# Shaping an antibody against a YtkA-like protein

The target, a YtkA-like protein from Alphaproteobacteria: MRVLAFLAGLSAAPALACAPDPDALALTPEATASLVAYATLAPGRLSQPFEMQLVFCGEDAPAIQRVEVSAIMPAHQHGMNYEPVVTALDDGRFSVSGMVFHMPGSWQVQVAAFGDGEPVFYTLEVEAR

The starting antibody Fv: VH: QVQLVQSGGGVVQPGRSLKLSCLASGYTLEYSFMNWVKQRPGRGLEWIGRINAKDGNTHYNQDFKDRFTISRDKSKNTLYLQMNSLRPEDTAVYYCARQFLHFFPDWGQGTLVTVSS VL: DIQMTQSPSTLSASVGDRVTITCKASENINNKLSWYQQKPGKAPKLLIYGASKLYTGVPSRFSGSGSGTDFTLTISSLQPDDFATYYCGQNYDLPFTFGQGTKVEVK

Modelled complex:
């Protein structure tokens, strides 16, 4: 009697699965990188602290040891007056507190991820109103 | 990996012009501030200026502003330093440097410029 | 312009010595201070950023400290590869400026 052969539909890509918030913005790496970064932020009124959430996606995300965050206005020299605080959460997730945009205009958020190899540098353009 | 490869140096007479090149590889130039730094023989480092490679906006040290111009070609991933009305005190090694955050993680190998008769 | 003053200008040392170099800014630069190593005929190499943070690939015998106007680079046990000139540089305000350098040479 014939044995029924079912094609087991294995729909798993857990190594590439990463679920940033639906409104997250992709950060632009300066070089080609397998480590993709997303940011969620909602700057409120000027000069009011806000939080940014960072999510790194890729096999190397658990190897990230340190993340540096800054922001600068490309039209001006000075960036944020105080360093934001980066707190590691879990598995490539970071909370960034104390972000402050004190002037209206274009800001460049700068992110560096330090792991086992060369650091990966990212930028994100944000308008403050 | 990021590399900055410089060219365009040489020996020139006072009053002449010279254009230095800095070819970036391993990253896209337009996402960084790019800087030029001068080092006279036996002297320290002196910042000349920088360019935001994305929009071409520049900032200069006032000592160089009237004679030196920083530019880039995004299609060639290349930074330039145009030096005009050269003087003997412009004899130096010139470095290009990539800026990220508040530091210079990558430097070119340097280009020697000699201004003499 | 923010002036950066290094001390000493020249330092004679032996392998194994603890070496300390200081850098003073003429005004507050927070922690926007970097240290660079330069060998003859070579480009500067970043060692320390943010006053105290070790850059990738730099040996742990290098450390930095300070904030505001007074900064220190320390080499805990000098190695043959560490004979070089060291520069501090500030990226707080334009124009960016460097200390005059400290040459660490064989005693």
């Amino acid at each position: 009697m014939r044995v029924l052969a079912f094609l087991a539909g294995l729909s798993a890509a857990p190594a590439l699965a990463c679920a940033p918030d639906p409104d997250a913005l992709a950060l632009t790496p300066e070089a080609t990188a397998s480590l993709v970064a997303y940011a969620t932020l909602a700057p409120g009124r000027l000069s009011q602290p806000f939080e940014m959430q960072l999510v790194f996606c890729g096999e190397d995300a658990p190897a990230i040891q340190r993340v540096e965050v800054s922001a600068i206005m490309p039209a001006h020299q000075h960036g944020m007056n105080y360093e934001p605080v980066v707190t590691a959460l879990d598995d490539g997730r970071f909370s960034v507190s104390g972000m402050v945009f004190h002037m209206p205009g274009s800001w460049q958020v700068q992110v560096a991820a330090f792991g086992d190899g060369e650091p990966v540098f990212y930028t994100l353009e944000v308008e403050a109103r | 990996q990021v590399q900055l490869v410089q060219s365009g140096g040489g020996v020139v007479q006072p009053g002449r012009s010279l254009k230095l090149s800095c070819l970036a590889s391993g990253y896209t130039l337009e996402y960084s501030f790019m800087n030029w730094v001068k080092q006279r023989p036996g002297r320290g480092l002196e910042w000349i200026g920088r360019i935001n490679a994305k929009d071409g906006n520049t900032h200069y040290n006032q000592d160089f502003k009237d004679r030196f111009t920083i530019s880039r070609d995004k299609s060639k991933n290349t930074l330039y330093l145009q030096m005009n009305s050269l003087r003997p005190e412009d004899t130096a090694v010139y470095y290009c440097a990539r800026q990220f955050l508040h530091f210079f993680p990558d430097w070119g190998q340097g280009t020697l410029v000699t201004v003499s008769s | 312009d923010i002036q950066m003053t290094q001390s000493p200008s020249t330092l004679s040392a032996s392998v194994g010595d603890r070496v300390t170099i200081t850098c003073k800014a003429s005004e507050n630069i927070n922690n926007k201070l970097s240290w660079y190593q330069q060998k003859p005929g070579k480009a500067p190499k970043l060692l320390i950023y943010g006053a105290s943070k070790l850059y990738t690939g730099v040996p742990s015998r290098f450390s930095g400290s300070g904030s505001g106007t007074d900064f220190t680079l320390t080499i805990s046990s000098l190695q043959p590869d560490d004979f070089a000139t060291y520069y501090c540089g500030q990226n707080y305000d334009l124009p960016f400026t460097f200390g005059q350098g400290t040459k660490v040479e064989v005693k």

The site combines a strand surface, including target Glu68, Ser70, Gln110 and Phe121, with loops bearing Glu30, Pro74 and Glu83. Target Gln77 meets both antibody chains. Numbering runs sequentially along each chain.

All structures and affinities here are computer predictions, not measurements. Each step modifies the baseline, the best design so far.

## The heavy-chain loops and their neighbours

Step 1. Heavy-chain Phe33 rests on target Pro74, while light-chain Thr56 and Leu94 touch target Pro119 and Gln77. What happens with arginine in place of Phe33, asparagine in place of Thr56 and isoleucine in place of Leu94?

Result: Predicted affinity decreases. Asn56 adds a hydrogen bond to the target's Gly117 backbone, but Arg33 shifts to target Ile72. Heavy-chain Arg50 and light-chain Phe96 both release target Gln77, which may outweigh the gain.

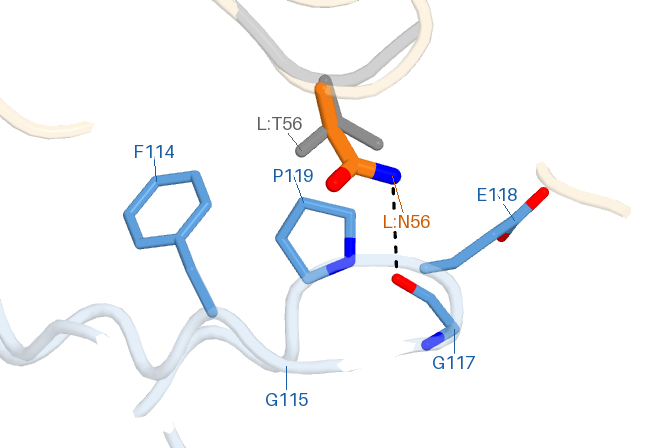
Asparagine in place of light-chain Thr56 near target Gly117 and Pro119, with the old side chain gray, the new orange and the target blue. Here and below, any dashes link polar atoms that lie close in one sampled model; some don't hold up in repeat predictions, and the text doesn't count them.

Step 2. Heavy-chain Ala53 has no steady contact, and His102 grazes target Ser70. What do proline in place of Ala53 and phenylalanine in place of His102 do?

Result: Predicted affinity is essentially unchanged, so the baseline stays. Neither newcomer engages the target steadily, although the heavy-chain Tyr31 backbone bonds to target Gln108.

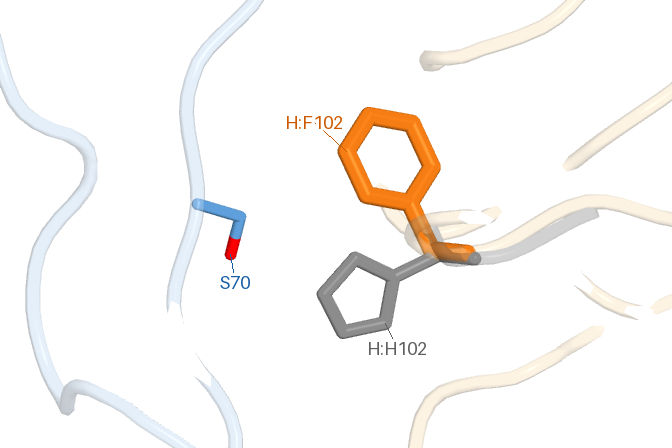
Phenylalanine in place of heavy-chain His102, beside target Ser70.

Step 3. Heavy-chain Leu101 lies against target Ser70 and Gln110, and light-chain Leu54 brushes target Arg66. How does serine in place of each fare?

Result: Predicted affinity increases, and both mutations enter the baseline. Ser101 hydrogen-bonds to target Ser70, Gln110 and, through its backbone, Gln77, which heavy-chain Gln99 now also bonds. Ser54 remains marginal, so this polar network is the likelier cause.

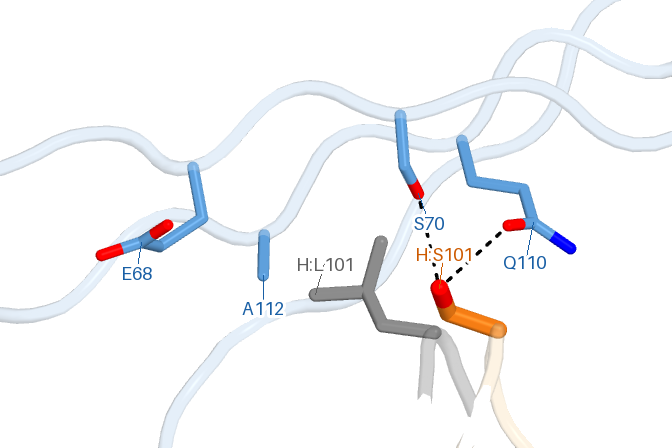
Serine in place of heavy-chain Leu101, near target Ser70 and Gln110.

Step 4. Heavy-chain Phe100 covers target Glu30, Gln110, Val111 and Phe121. Light-chain Asp93 bonds to target His78, and Phe96 touches target Gln77. What follows from histidine in place of Phe100, serine in place of Asp93 and leucine in place of Phe96?

Result: Predicted affinity decreases. His100 keeps most of the packing and bonds to Glu30, but Ser93 only skims His78 and Leu96 loses contact, suggesting a cost on the light-chain side.

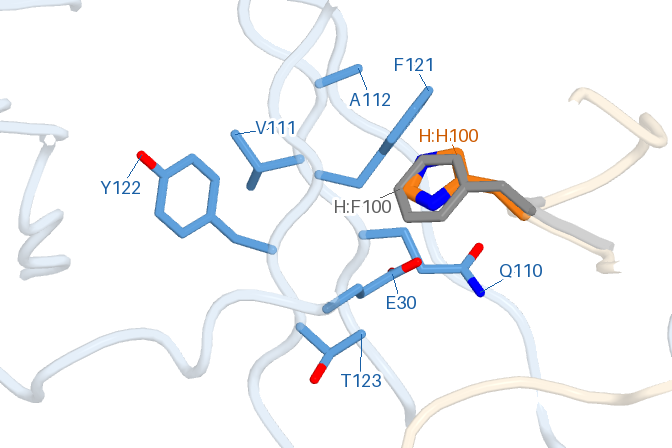
Histidine in place of heavy-chain Phe100, among target Glu30, Gln110, Val111 and Phe121.

## The charged contacts

Step 5. Heavy-chain Phe33 touches target Ile72 and Pro74, and Arg50 bonds to target Pro74 and Gln77. Light-chain Lys53 pairs with target Glu68 and Glu83. What about serine in place of Phe33, glutamine in place of Arg50 and arginine in place of Lys53?

Result: There is a large decrease in predicted affinity. Arg53 preserves both salt bridges, but Ser33 loses contact and Gln50 keeps only packing. Shrinking both heavy-chain residues probably leaves the Pro74 region poorly supported.

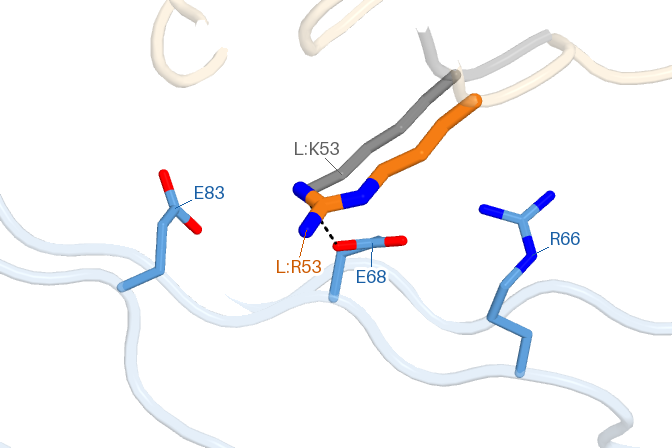
Arginine in place of light-chain Lys53, near target Glu68 and Glu83.

Step 6. Heavy-chain Lys54 scarcely reaches target Glu125, and His102 skims target Ile72, Gln77 and Gly79. What changes with arginine in place of Lys54 and isoleucine in place of His102?

Result: Predicted affinity decreases sharply, despite a salt bridge from Arg54 to Glu125. Ile102 makes no steady contact, and heavy-chain Gln99 releases target Gln77. These small changes do not fully explain the drop.

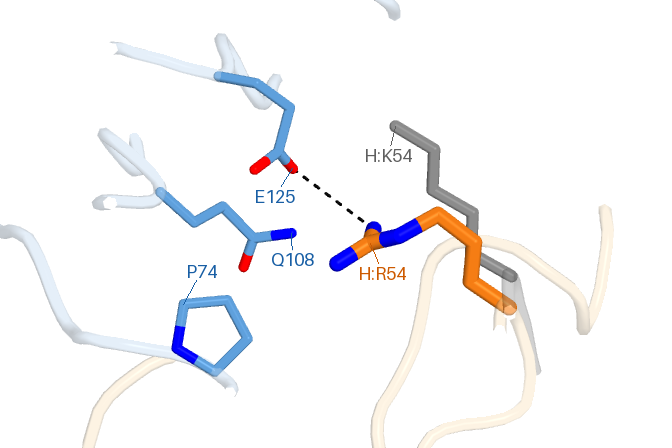
Arginine in place of heavy-chain Lys54, near target Glu125.

## Where the two chains meet the target

Step 7. Heavy-chain Thr28 shares a backbone bond with target Glu30, Ser101 holds its polar network, and light-chain Leu94 touches target Gln77. How do asparagine in place of Thr28, leucine in place of Ser101 and glutamate in place of Leu94 compare?

Result: Predicted affinity decreases. Asn28 and Glu94 keep their predecessors' contacts, and Leu101 lies on target Ser70 and Gln110. However, Gln77 loses several partners, a plausible cause.

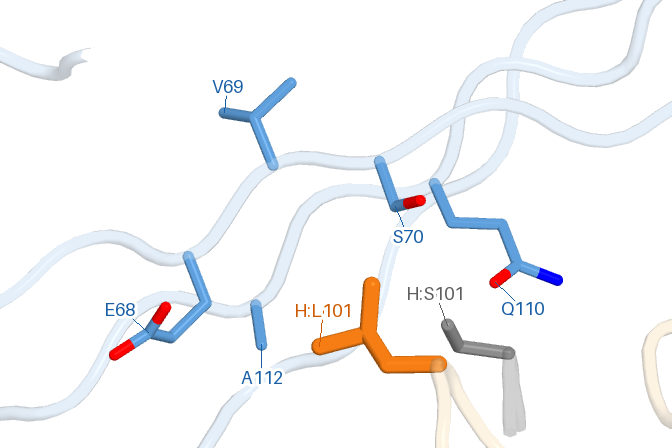
Leucine in place of heavy-chain Ser101, near target Ser70 and Gln110.

Step 8. Light-chain Thr56 touches target Pro119, and Phe96 touches target Gln77. What comes of isoleucine in place of Thr56 and arginine in place of Phe96?

Result: A steep decrease in predicted affinity follows. Ile56 adds packing on target Phe114, but Arg96 hardly reaches Gln77, and heavy-chain Gln99 and Ser101 lose hydrogen bonds. A charge at the chain junction may unsettle the neighbouring loop.

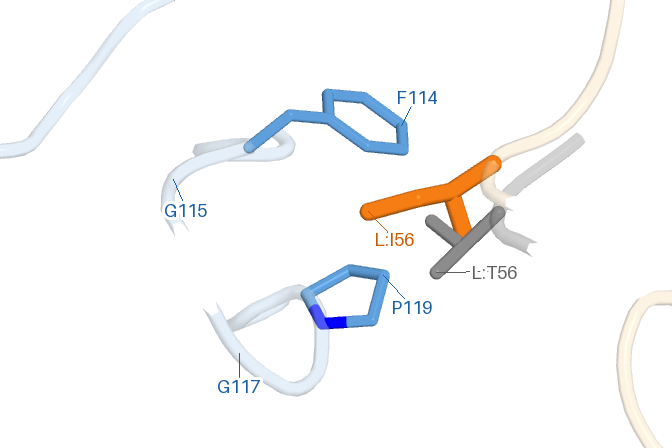
Isoleucine in place of light-chain Thr56, near target Phe114 and Pro119.

Step 9. Heavy-chain Tyr31 covers target Thr28 and Glu30, while light-chain Ser54 grazes target Arg66 and Phe96 meets target Gln77. What happens with isoleucine in place of Tyr31, alanine in place of Ser54 and leucine in place of Phe96?

Result: Predicted affinity decreases. Ile31 trades Thr28 for target Thr123, and the Ala54 backbone bonds to Arg66. Leu96 again loses contact, suggesting that greasiness cannot replace the ring's reach.

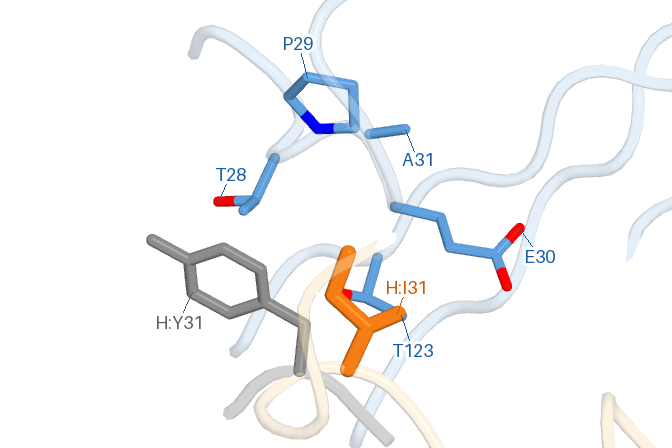
Isoleucine in place of heavy-chain Tyr31, near target Thr28, Glu30 and Thr123.

Step 10. Starting from those same light-chain contacts, what do threonine in place of Ser54 and arginine in place of Phe96 do?

Result: Predicted affinity decreases greatly. Thr54 stays marginal, Arg96 has no steady contact, and heavy-chain Arg50, Gln99 and Ser101 lose bonds to target Gln77 or Gln110. Arg96, shared with step 8, is the likely culprit.

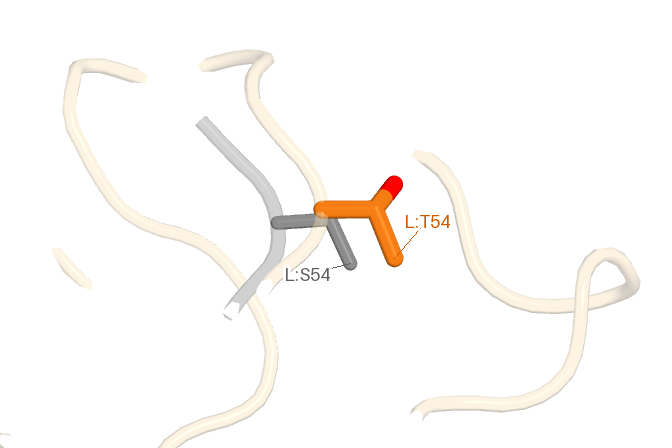
Threonine in place of light-chain Ser54, with no target residue close enough to draw.

Step 11. Heavy-chain Asn57 has no steady contact, Ser101 bonds to target Ser70, Gln77 and Gln110, and light-chain Ser54 brushes target Arg66. What about aspartate in place of Asn57 and leucine in place of both serines?

Result: Predicted affinity decreases. Asp57 grazes target Pro74, and the Leu54 backbone bonds to Arg66. Leu101 restores packing, but it and heavy-chain Gln99 make no bond to Gln77, which may matter in this baseline.

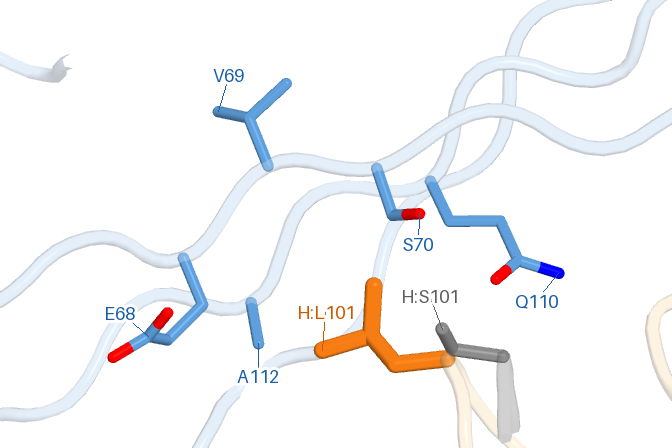
Leucine in place of heavy-chain Ser101, near target Glu68, Ser70 and Gln110.

## The strand surface and the Pro74 loop

Step 12. Heavy-chain Ser32 bonds to target Glu30, and light-chain framework Tyr49 bonds to target Arg66. How do lysine in place of Ser32 and threonine in place of Tyr49 fare?

Result: Predicted affinity decreases. Lys32 touches Glu30 without forming a salt bridge. Thr49 loses contact, and light-chain Lys53 releases target Glu68, suggesting that the tyrosine helps position it.

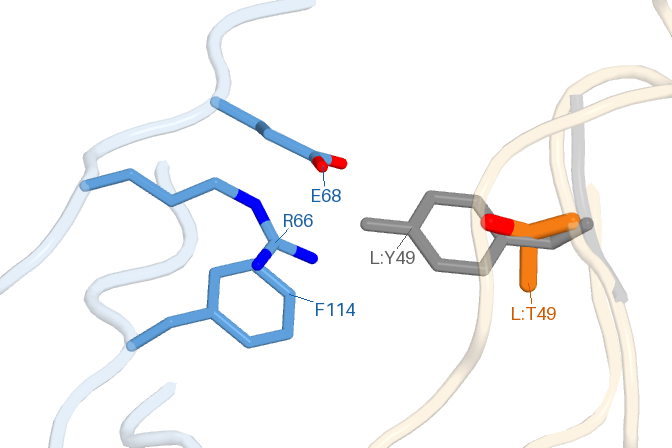
Threonine in place of light-chain Tyr49, near target Arg66, Glu68 and Phe114.

Step 13. Heavy-chain Tyr31 touches target Thr28 and Glu30, Phe100 spans target Glu30, Gln110, Val111 and Phe121, and light-chain Phe96 meets target Gln77. What follows from isoleucine in place of Tyr31, glycine in place of Phe100 and methionine in place of Phe96?

Result: Predicted affinity decreases drastically, and the complex cannot be modelled reliably. Contacts therefore offer no explanation, though glycine plausibly leaves a cavity and loosens the loop.

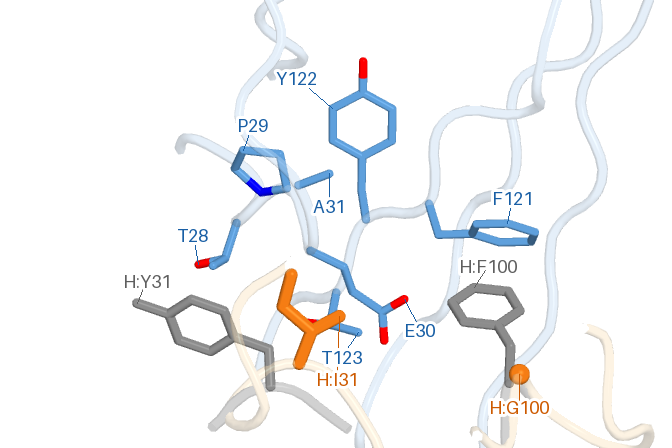
Isoleucine in place of heavy-chain Tyr31 and glycine in place of Phe100, laid onto the baseline's pose near target Glu30 and Phe121.

Step 14. Heavy-chain Arg50 bonds to target Pro74 and Gln77, Asn52 grazes Pro74, and His102 skims target Ile72, Gln77 and Gly79. What changes with isoleucine in place of Arg50, tyrosine in place of Asn52 and phenylalanine in place of His102?

Result: Predicted affinity increases, and all three mutations join the baseline. Tyr52 lies on Pro74 and bonds to target Gln108 and Glu125, Ile50 touches Gln77, and Phe102 has no steady contact. The tyrosine's ring and hydroxyl may offset the bonds lost by heavy-chain Arg50, Gln99 and Ser101, though no variant isolates it.

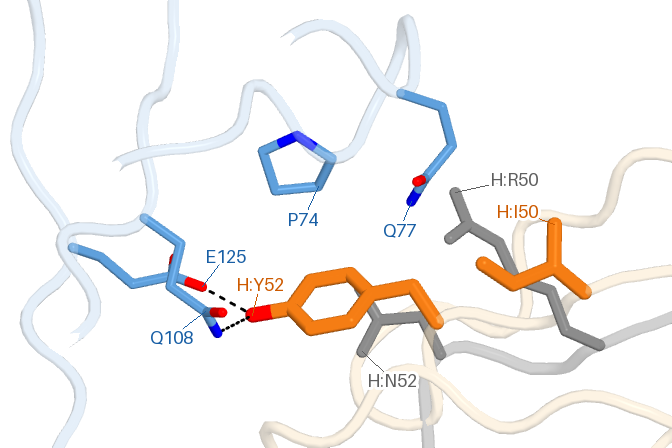
Tyrosine in place of heavy-chain Asn52 and isoleucine in place of Arg50, near target Pro74, Gln77, Gln108 and Glu125.

Step 15. Heavy-chain Phe33 now touches target Ile72, Pro74 and Gln77, Ser101 bonds to target Ser70 and Gln110, and light-chain Leu94 meets Gln77. What comes of histidine in place of Phe33, leucine in place of Ser101 and proline in place of Leu94?

Result: Predicted affinity increases, and all three are kept. His33 retains ring packing while bonding to target Gln77 and Gln108, and Pro94 still touches Gln77. Leu101 now spreads over target Glu68, Val69, Ser70, Gln110 and Ala112. Given steps 7 and 11, its value seems to depend on context, perhaps on His33 satisfying Gln77.

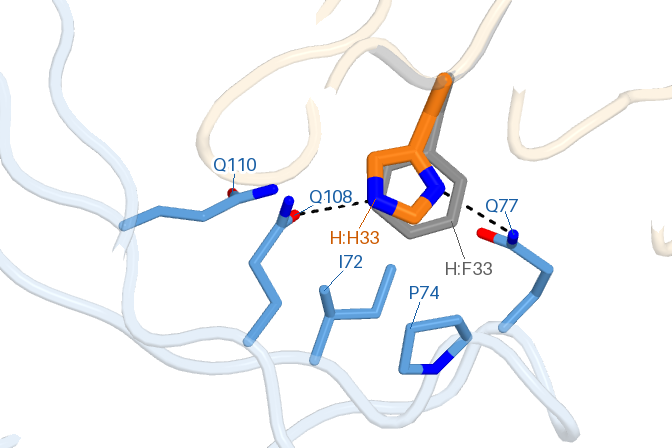
Histidine in place of heavy-chain Phe33, among target Ile72, Pro74, Gln77 and Gln108.

## What this surface asks of a binder

Step 15 gives the best design, with predicted affinity far above the start and a confidently modelled interface. It carries new heavy-chain His33, Ile50, Tyr52 and Phe102, and light-chain Ser54 and Pro94.

Its sequences: VH: QVQLVQSGGGVVQPGRSLKLSCLASGYTLEYSHMNWVKQRPGRGLEWIGIIYAKDGNTHYNQDFKDRFTISRDKSKNTLYLQMNSLRPEDTAVYYCARQFLFFFPDWGQGTLVTVSS VL: DIQMTQSPSTLSASVGDRVTITCKASENINNKLSWYQQKPGKAPKLLIYGASKSYTGVPSRFSGSGSGTDFTLTISSLQPDDFATYYCGQNYDPPFTFGQGTKVEVK

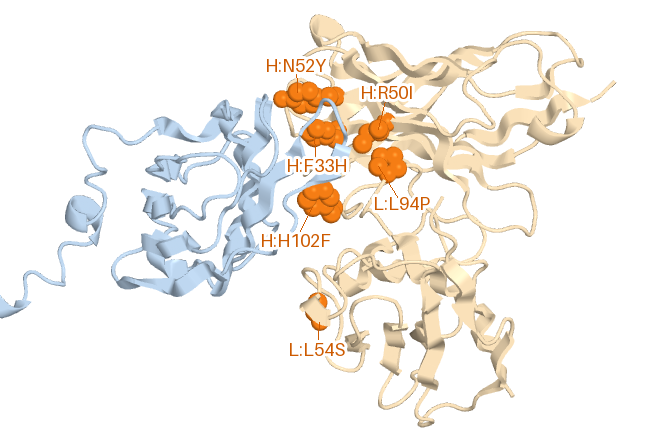
The final complex, with the target pale blue, the binder pale orange and side chains that differ from the start as orange spheres.

The predictions favor rings that can both pack and hydrogen-bond at heavy-chain 33 and 52, serving target Pro74, Gln77, Gln108 and Glu125. They favor bulky heavy-chain Phe100 over target Val111 and Phe121, with serine or leucine at 101 according to its neighbours. Heavy-chain Arg98 supplies a positive charge for target Glu30. On the light chain, Tyr49 and a basic residue at 53 hold the region around target Arg66, Glu68 and Glu83.

The predictions also favor keeping light-chain Phe96: every variant replacing it fares worse, although always alongside other mutations. They argue against arginine there, against stripping bulk from heavy-chain 33 or 100 or light-chain 49, and against adding peripheral contacts at the expense of those around target Gln77.